Designing a minibinder against shikimate kinase

A protein surface that mixes hydrocarbon side chains with acids, amides and exposed backbone poses a double problem: a binder must cover the oily parts while replacing the water it strips from the polar ones. The site here is such a surface, on shikimate kinase from Bacteroidota.

Target sequence: MIVVLMGYMGSGKSTIGKELATVLNYDFLDLDDYISDKENASISNLFKTKGEIYFRKKETEYLKELTNSSENLVLALGGGTPCYSNNIDLLIRNENVELFYLKLSIPLLTKRLFSAREKRPLISHLNTEEQLMEFIGKHLFERVQYYNQAEYTIDTDHKSKQDVLEIILTYLI

Starting minibinder, 66 residues: QPLPVGEYLRQLRNLGPFRNRRIKRALARGLIPLVEAGATNEEILAFIEAFAAEAIASDDDDDDDN

The predicted pose of the binder on its target:
């Protein structure tokens, strides 16, 4: 079984994913980290030096590699991964993939991302929470059509990590 | 080597009493304290096995009265 976690940046995919992998006795991978390791470059550097088209082709290539030849894995996607190419279809049609959308409300996403915005090039120039909330709202609106194709949607607002983990496990049992 | 916990859970999935969401939730709730305490994979598997055996035995006993 491969458990795939998707959602907007700041939704807790890696944090929840690592704890879930511990419970399941599975490996944990973050797809962006996997791509960076394989390409020997940061995601930001790949965009700058090789462009978005190259990155999206590699993203699909590595997504196929991991989902077709792996077992006993929890895989956290990049926020954009399901929204490009045929990646969402690859995930839905794979009978070994259990696909989860970790949903966090725009106000809570804004609070999480504002305190950490400097390390995220897409939002680092947004100097107020109001500017950031407006950006997140527009950006998430474009992406939610892909996230909502998940088999399971987990509403994470005001839930502890343990609460979220319990809900995911209930769907896996 | 023993099965990964996730693989054992898939083998139980929707079998007998595990069709019941309350049973699924009770198992999931039991797993969380074990993870927080740093339980080994062997300890987690032992808990699941005991839980499954008890749930199956209880289901069979309840059906005999009908």
């Amino acid at each position: 079984m491969i458990v795939v976690l998707m959602g907007y940046m700041g939704s807790g995919k890696s944090t929840i994913g690592k704890e879930l992998a511990t419970v399941l006795n599975y490996d944990f991978l973050d797809l962006d980290d996997y791509i960076s390791d394989k390409e020997n470059a940061s995601i930001s550097n790949l965009f700058k030096t090789k462009g978005e088209i190259y990155f999206r082709k590699k993203e699909t290539e590595y997504l196929k590699e991991l989902t077709n030849s792996s077992e006993n894995l929890v895989l956290a996607l990049g926020g954009g991964t399901p929204c490009y190419s045929n990646n969402i279809d690859l995930l839905i049609r794979n009978e070994n993939v259990e696909l989860f959308y970790l949903k966090l409300s725009i106000p809570l996403l804004t609070k999480r991302l504002f305190s950490a915005r400097e390390k995220r090039p897409l939002i680092s120039h947004l100097n107020t929470e109001e500017q950031l909330m407006e950006f997140i709202g527009k950006h998430l609106f474009e992406r939610v059509q892909y996230y909502n194709q998940a088999e399971y949607t987990i509403d994470t607002d005001h839930k502890s990590k343990q609460d979220v983990l319990e809900i995911i496990l209930t769907y896996l049992i | 080597q023993p099965l990964p916990v996730g693989e054992y859970l898939r083998q139980l999935r929707n079998l007998g009493p595990f069709r019941n969401r309350r049973i699924k939730r009770a198992l999931a709730r039991g797993l969380i304290p074990l993870v927080e305490a740093g339980a080994t994979n062997e300890e987690i598997l032992a808990f699941i096995e005991a839980f499954a055996a008890e749930a199956i035995a209880s289901d069979d006993d309840d059906d005999d009265d009908n």

All structures and binding outcomes here are a computer model's predictions, not measurements. Each round mutates the parent, meaning the best design so far. Mutations are always in the binder, and they carry forward only when the variant becomes the new parent.

Problem 1. Binder F18, in a loop, rests against the target's last residue, I173. What does F18M do?

Solution. Predicted affinity decreases. Methionine only grazes target I173, suggesting that a flexible chain covers it less well than a ring. Binder R13 also loses its hydrogen bond to target Y152, although helix 1 gains contacts.

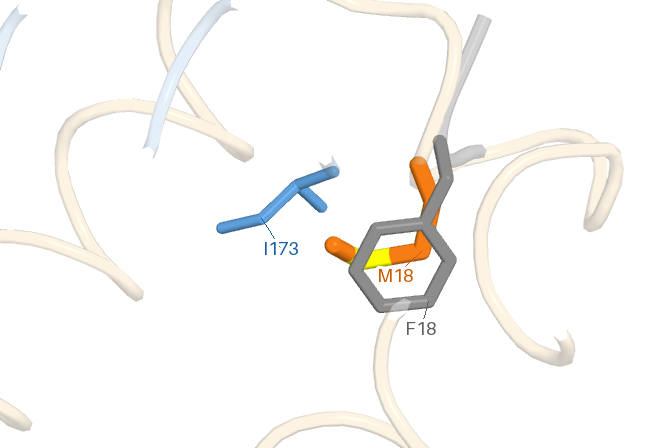
F18M beside target I173, with the old side chain gray, the new one orange and the target's residues blue. Dashes in these pictures mark polar contacts in a single prediction; some don't hold up in repeat predictions, and the text doesn't count them.

Problem 2. Binder E7 in helix 1 brushes target M1, Y26 and N72, while E36 in helix 2 hydrogen-bonds to target Q162. How does E7I+E36T fare?

Solution. It comes out behind in the prediction. I7 leans on target N72, T36 has no lasting contact, and binder R13 trades its links to target E98 and Y152 for backbone hydrogen bonds. The lost polar pairings may matter, but neither mutation is tested alone.

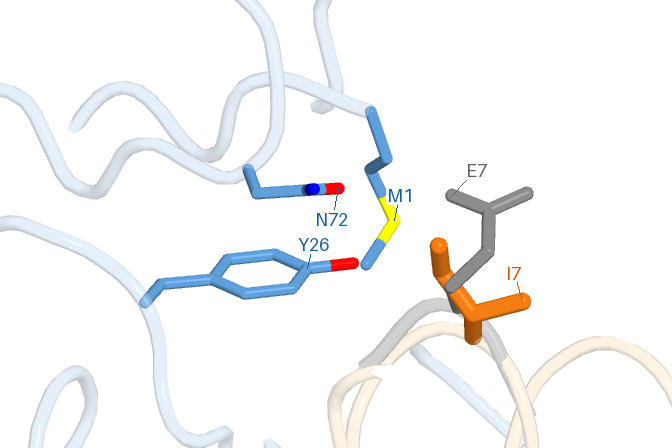
E7I with target M1, Y26 and N72.

Problem 3. Binder L27 in helix 2 touches target I173, and N41 in helix 3 hydrogen-bonds to target N25. What follows from L27F+N41L?

Solution. Modelled binding weakens. F27 still meets target I173, but leucine cannot reproduce the amide's hydrogen bond, a plausible cost. The binder's hydrogen bonds to target Y152 and Q162 also disappear.

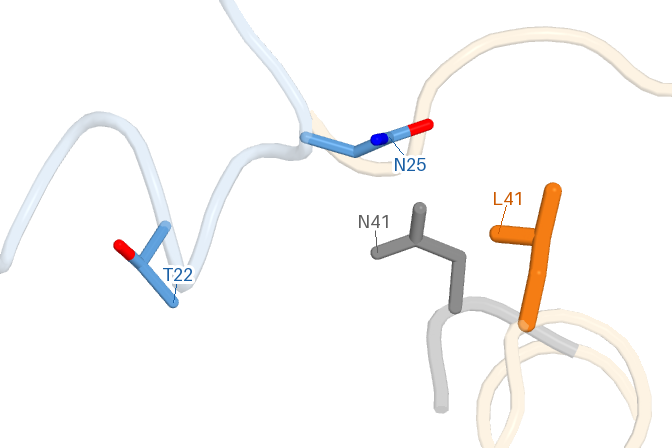
N41L with target T22 and N25.

Problem 4. Binder E7 skims target M1, Y26 and N72, and I32 in helix 2 lies against target Q162, L165, E166 and L169. What happens with E7D+I32V?

Solution. Predicted affinity increases, and this variant becomes the parent. D7 hydrogen-bonds to target Y26 and N72, while V32 keeps its neighbours except target L169. The shorter acid probably positions its carboxylate better, though this round cannot divide the credit.

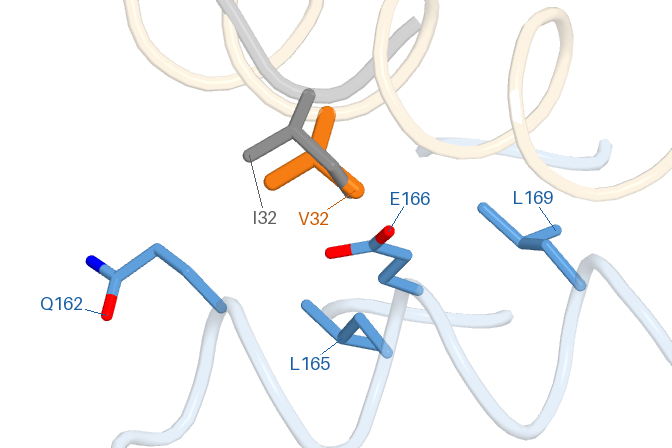
I32V with target Q162, L165, E166 and L169.

Problem 5. Binder G6 in helix 1 bonds backbone to backbone with target L24, and V35 in helix 2 touches target T22 and V23. What does G6Y+V35Y do?

Solution. The variant falls far behind in the prediction, and the model cannot place it reliably. Either ring might crowd a close approach to the target helix.

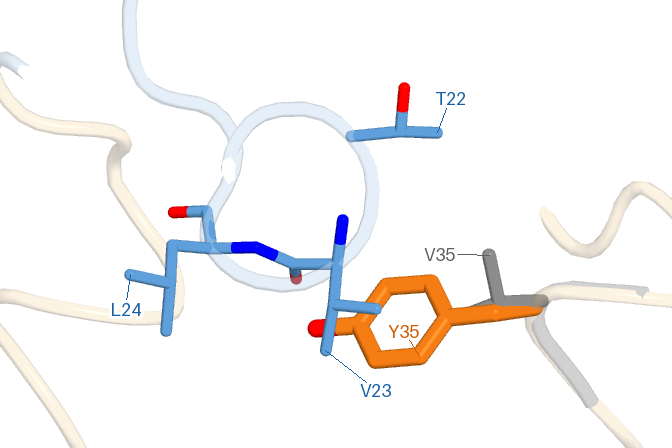
V35Y laid onto the parent's pose, with target T22, V23 and L24.

Problem 6. Binder K24 in helix 2 lies along target I173 and hydrogen-bonds to its backbone. How does K24N fare?

Solution. Predicted affinity decreases sharply. N24 touches target I173 without the hydrogen bond. Binder R13 also loses its bond to target Y152, and binder R25 its salt bridge to target E166. Lysine's reach and positive charge may suit the target's chain end better than a short, neutral amide.

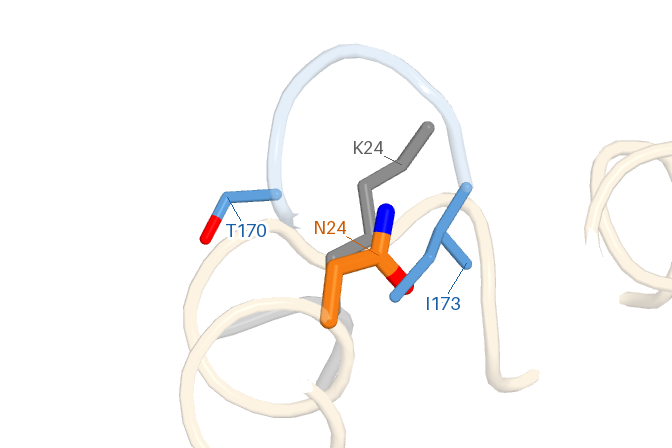
K24N with target T170 and I173.

Problem 7. Binder D7 hydrogen-bonds to target Y26 and N72, and K24 to the backbone of target I173. What comes of D7N+K24M?

Solution. Expected binding is much weaker, with no dependable pose to inspect. Both mutations roughly preserve size while removing charge, which hints that charge matters at one or both positions.

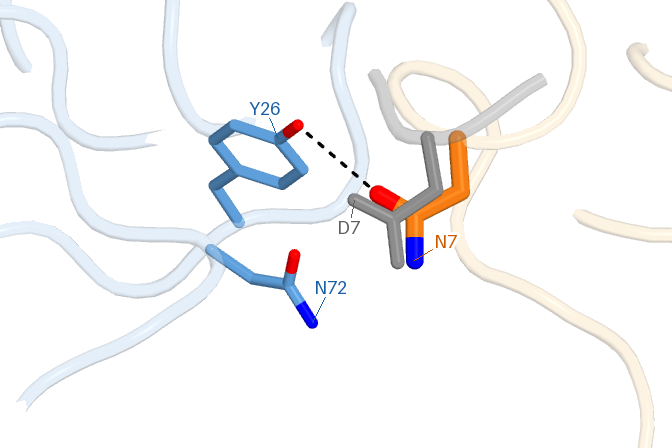
D7N with target Y26 and N72.

Problem 8. Binder loop residue R13 forms a salt bridge with target E98, hydrogen-bonds to target Y152 and the Y171 backbone, and touches target I173. Binder V35 meets target T22 and V23. What about R13F+V35Y?

Solution. It comes out far behind in the prediction, and its placement is uncertain. Phenylalanine cannot supply arginine's polar bonds, but V35Y, also present in round 5, could be responsible too.

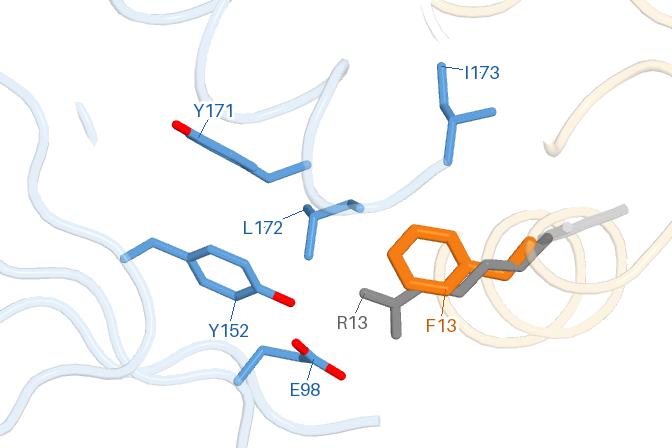
R13F laid onto the parent's pose, with target E98, Y152, Y171, L172 and I173.

Problem 9. Binder V32 sits against target Q162, L165 and E166. What does V32M change?

Solution. Predicted affinity stays about level, so the parent is retained. Methionine touches the same residues, suggesting room for different hydrophobic shapes. Binder V35 loses contact with target T22, and binder E36 its hydrogen bond to target Q162, at no evident cost.

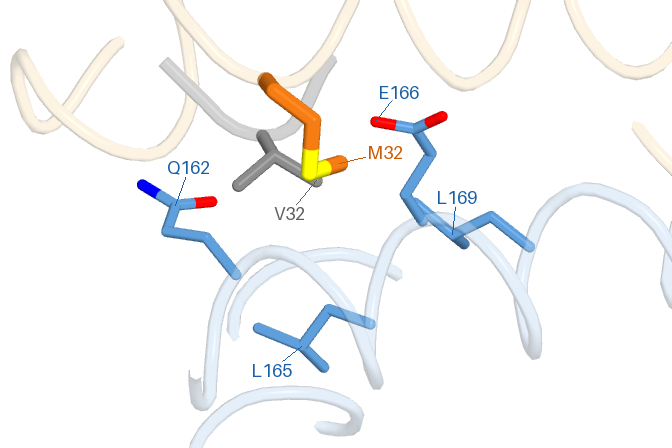
V32M with target Q162, L165, E166 and L169.

Problem 10. Binder V35 rests on T22 and V23 in a target helix. How does V35S fare?

Solution. It comes out ahead in the prediction and becomes the parent. S35 touches only target V23, and binder R13 gains contact with target L172. A smaller, polar side chain may let the binder settle more comfortably, though serine shows no new hydrogen bond to the target.

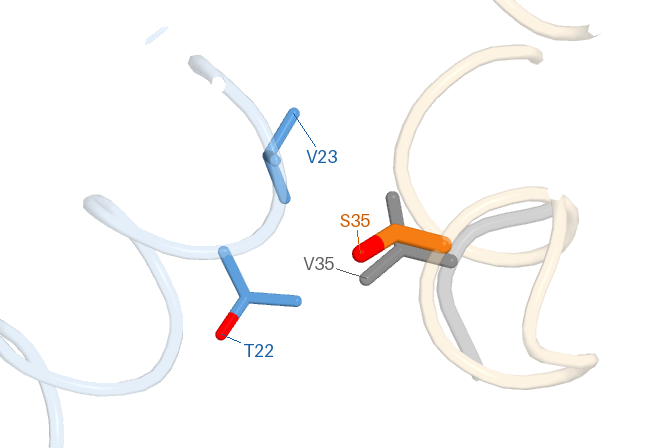
V35S with target T22 and V23.

Problem 11. Binder R10 in helix 1 lies against target M1. What is the effect of R10K?

Solution. The prediction is essentially unchanged, and R10 stays. Lysine keeps the contact, so either long, positive side chain appears to serve.

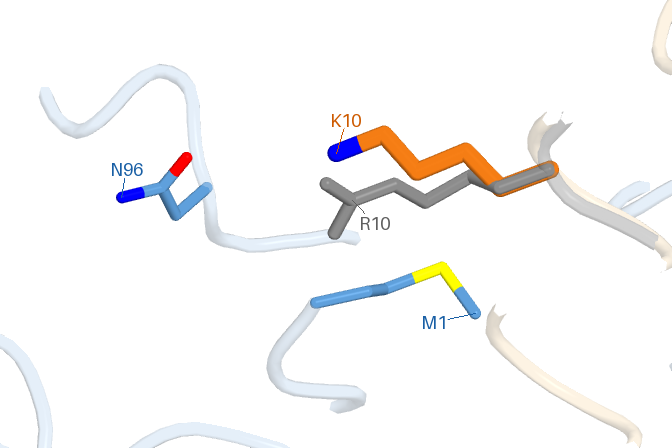
R10K with target M1 and N96.

Problem 12. Binder I44 in helix 3 only just reaches target V23. What does I44M do?

Solution. Computed affinity holds steady, and the parent stands. Methionine makes the same glancing contact, probably too marginal for the swap to matter.

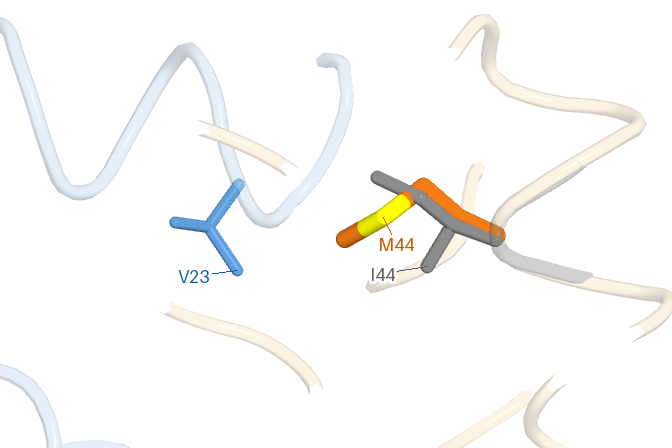
I44M with target V23.

Problem 13. Binder D62, in the acidic end of helix 3, has no persistent contact with the target. What follows from D62S?

Solution. The variant draws about level in the prediction and is not kept. Serine finds no partner either, as fits a position away from the interface.

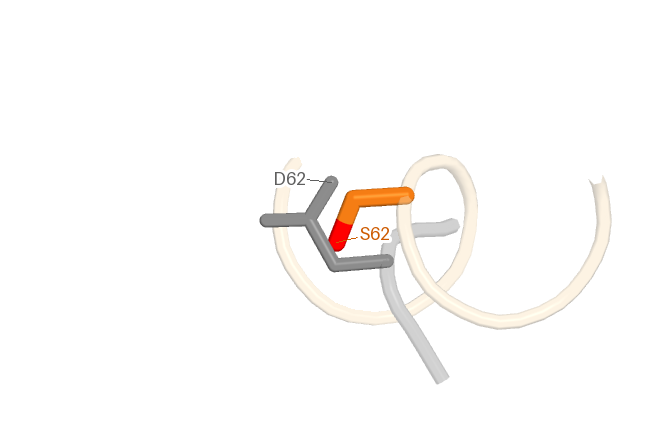
D62S, with no target residue near enough to draw.

Problem 14. Binder loop residue N14 grazes target I173. Binder E36 hydrogen-bonds to target Q162 but sits near the like charge of target E19. How does N14G+E36W fare?

Solution. Predicted affinity decreases steeply, and no reliable arrangement emerges. Tryptophan's bulk or glycine's added flexibility may outweigh any relief from charge repulsion.

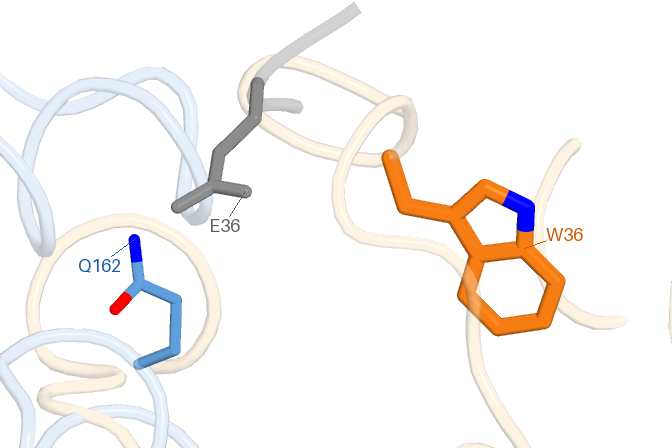
E36W laid onto the parent's pose, with target Q162.

Problem 15. Binder R10 touches target M1, while loop residue P17 has no regular partner on the target. What does R10K+P17A do?

Solution. Predicted binding is about the same, so the parent remains. K10 still meets target M1, and A17 stays free. Binder R13 loses its links to target Y152 and L172, and binder K24 its hydrogen bond to target I173. Those lost hydrogen bonds alone therefore seem insufficient to explain round 6.

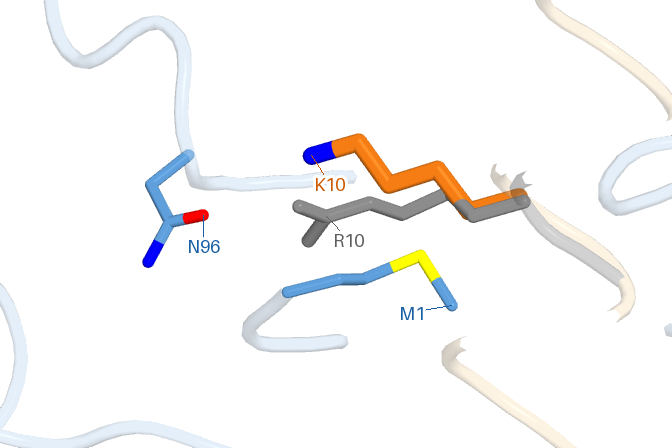
The R10K mutation of this pair, with target M1 and N96.

Problem 16. Binder D7 hydrogen-bonds to target Y26 and N72, and S35 touches target V23. What happens when D7E+S35V restores their starting residues?

Solution. The variant lands far behind in the prediction. E7 merely brushes its neighbours, and V35 regains target T22. Glutamate retains the charge but not the hydrogen bonds, so geometry likely matters. Only I32V remains from the earlier changes, and alone it does not sustain the gains.

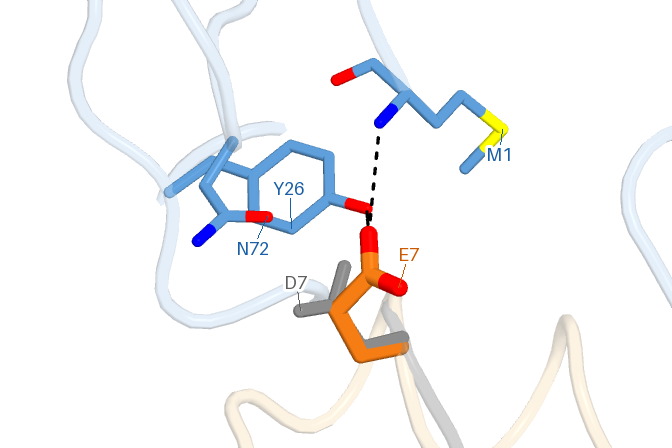
D7E with target M1, Y26 and N72.

Problem 17. Binder D7 bonds to target Y26 through both backbone and side chain, and also to target N72. Binder F18 covers target I173. What comes of D7P+F18A?

Solution. A large decrease in predicted affinity follows, without a trustworthy pose. Proline lacks both the carboxylate and a backbone NH, and alanine offers little hydrophobic cover, so either could contribute.

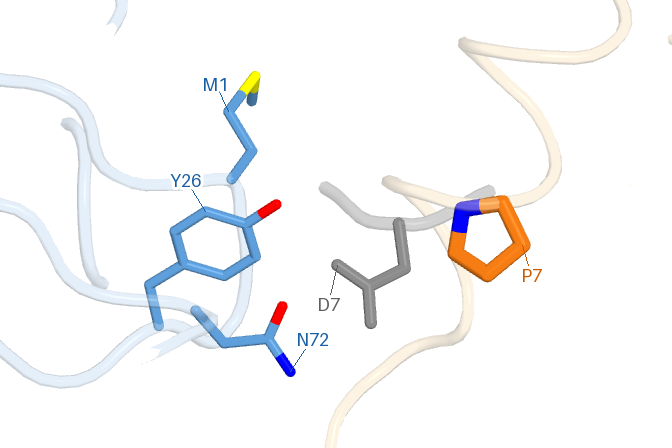
D7P with target M1, Y26 and N72.

The best design overall is the parent from round 10, carrying E7D+I32V+V35S. Its predicted binding is far better than the start's, and its interface is modelled with confidence.

Final sequence: QPLPVGDYLRQLRNLGPFRNRRIKRALARGLVPLSEAGATNEEILAFIEAFAAEAIASDDDDDDDN

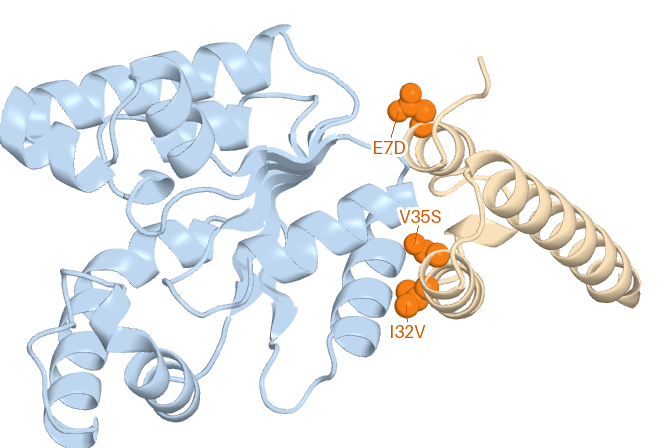
The final complex, with the target pale blue, the binder pale orange and the side chains that differ from the start as orange spheres.

The predictions favor a binder that fits closely around target residues 23 to 26. Binder V5 and G6 hydrogen-bond through their backbones to target L24, a short acid at binder position 7 engages target Y26 and N72, and an amide at position 41 pairs with target N25. At binder position 35, small, polar serine is preferred to valine, the only gain traced to a single mutation.

At the target's chain end, they favor hydrophobic cover alongside long, positive side chains. Binder L9, F18 and L27 surround target I173, binder K24 reaches its backbone, and binder R13 pairs with target E98. Single mutations support F18 and K24, while the case for R13 rests on its contacts and a paired change. Along the target's last helix, binder A28, L31 and V32 provide packing, with R29 and E36 as polar partners for target E166 and Q162. Binder positions 10, 17, 32, 44 and 62 tolerate the substitutions tried.

The predictions argue against replacing the ring at binder position 18 or the lysine at 24. They also disfavor designs with large aromatics at 6, 13, 35 or 36, or without aspartate at 7, although that evidence comes from paired mutations whose individual costs are unknown.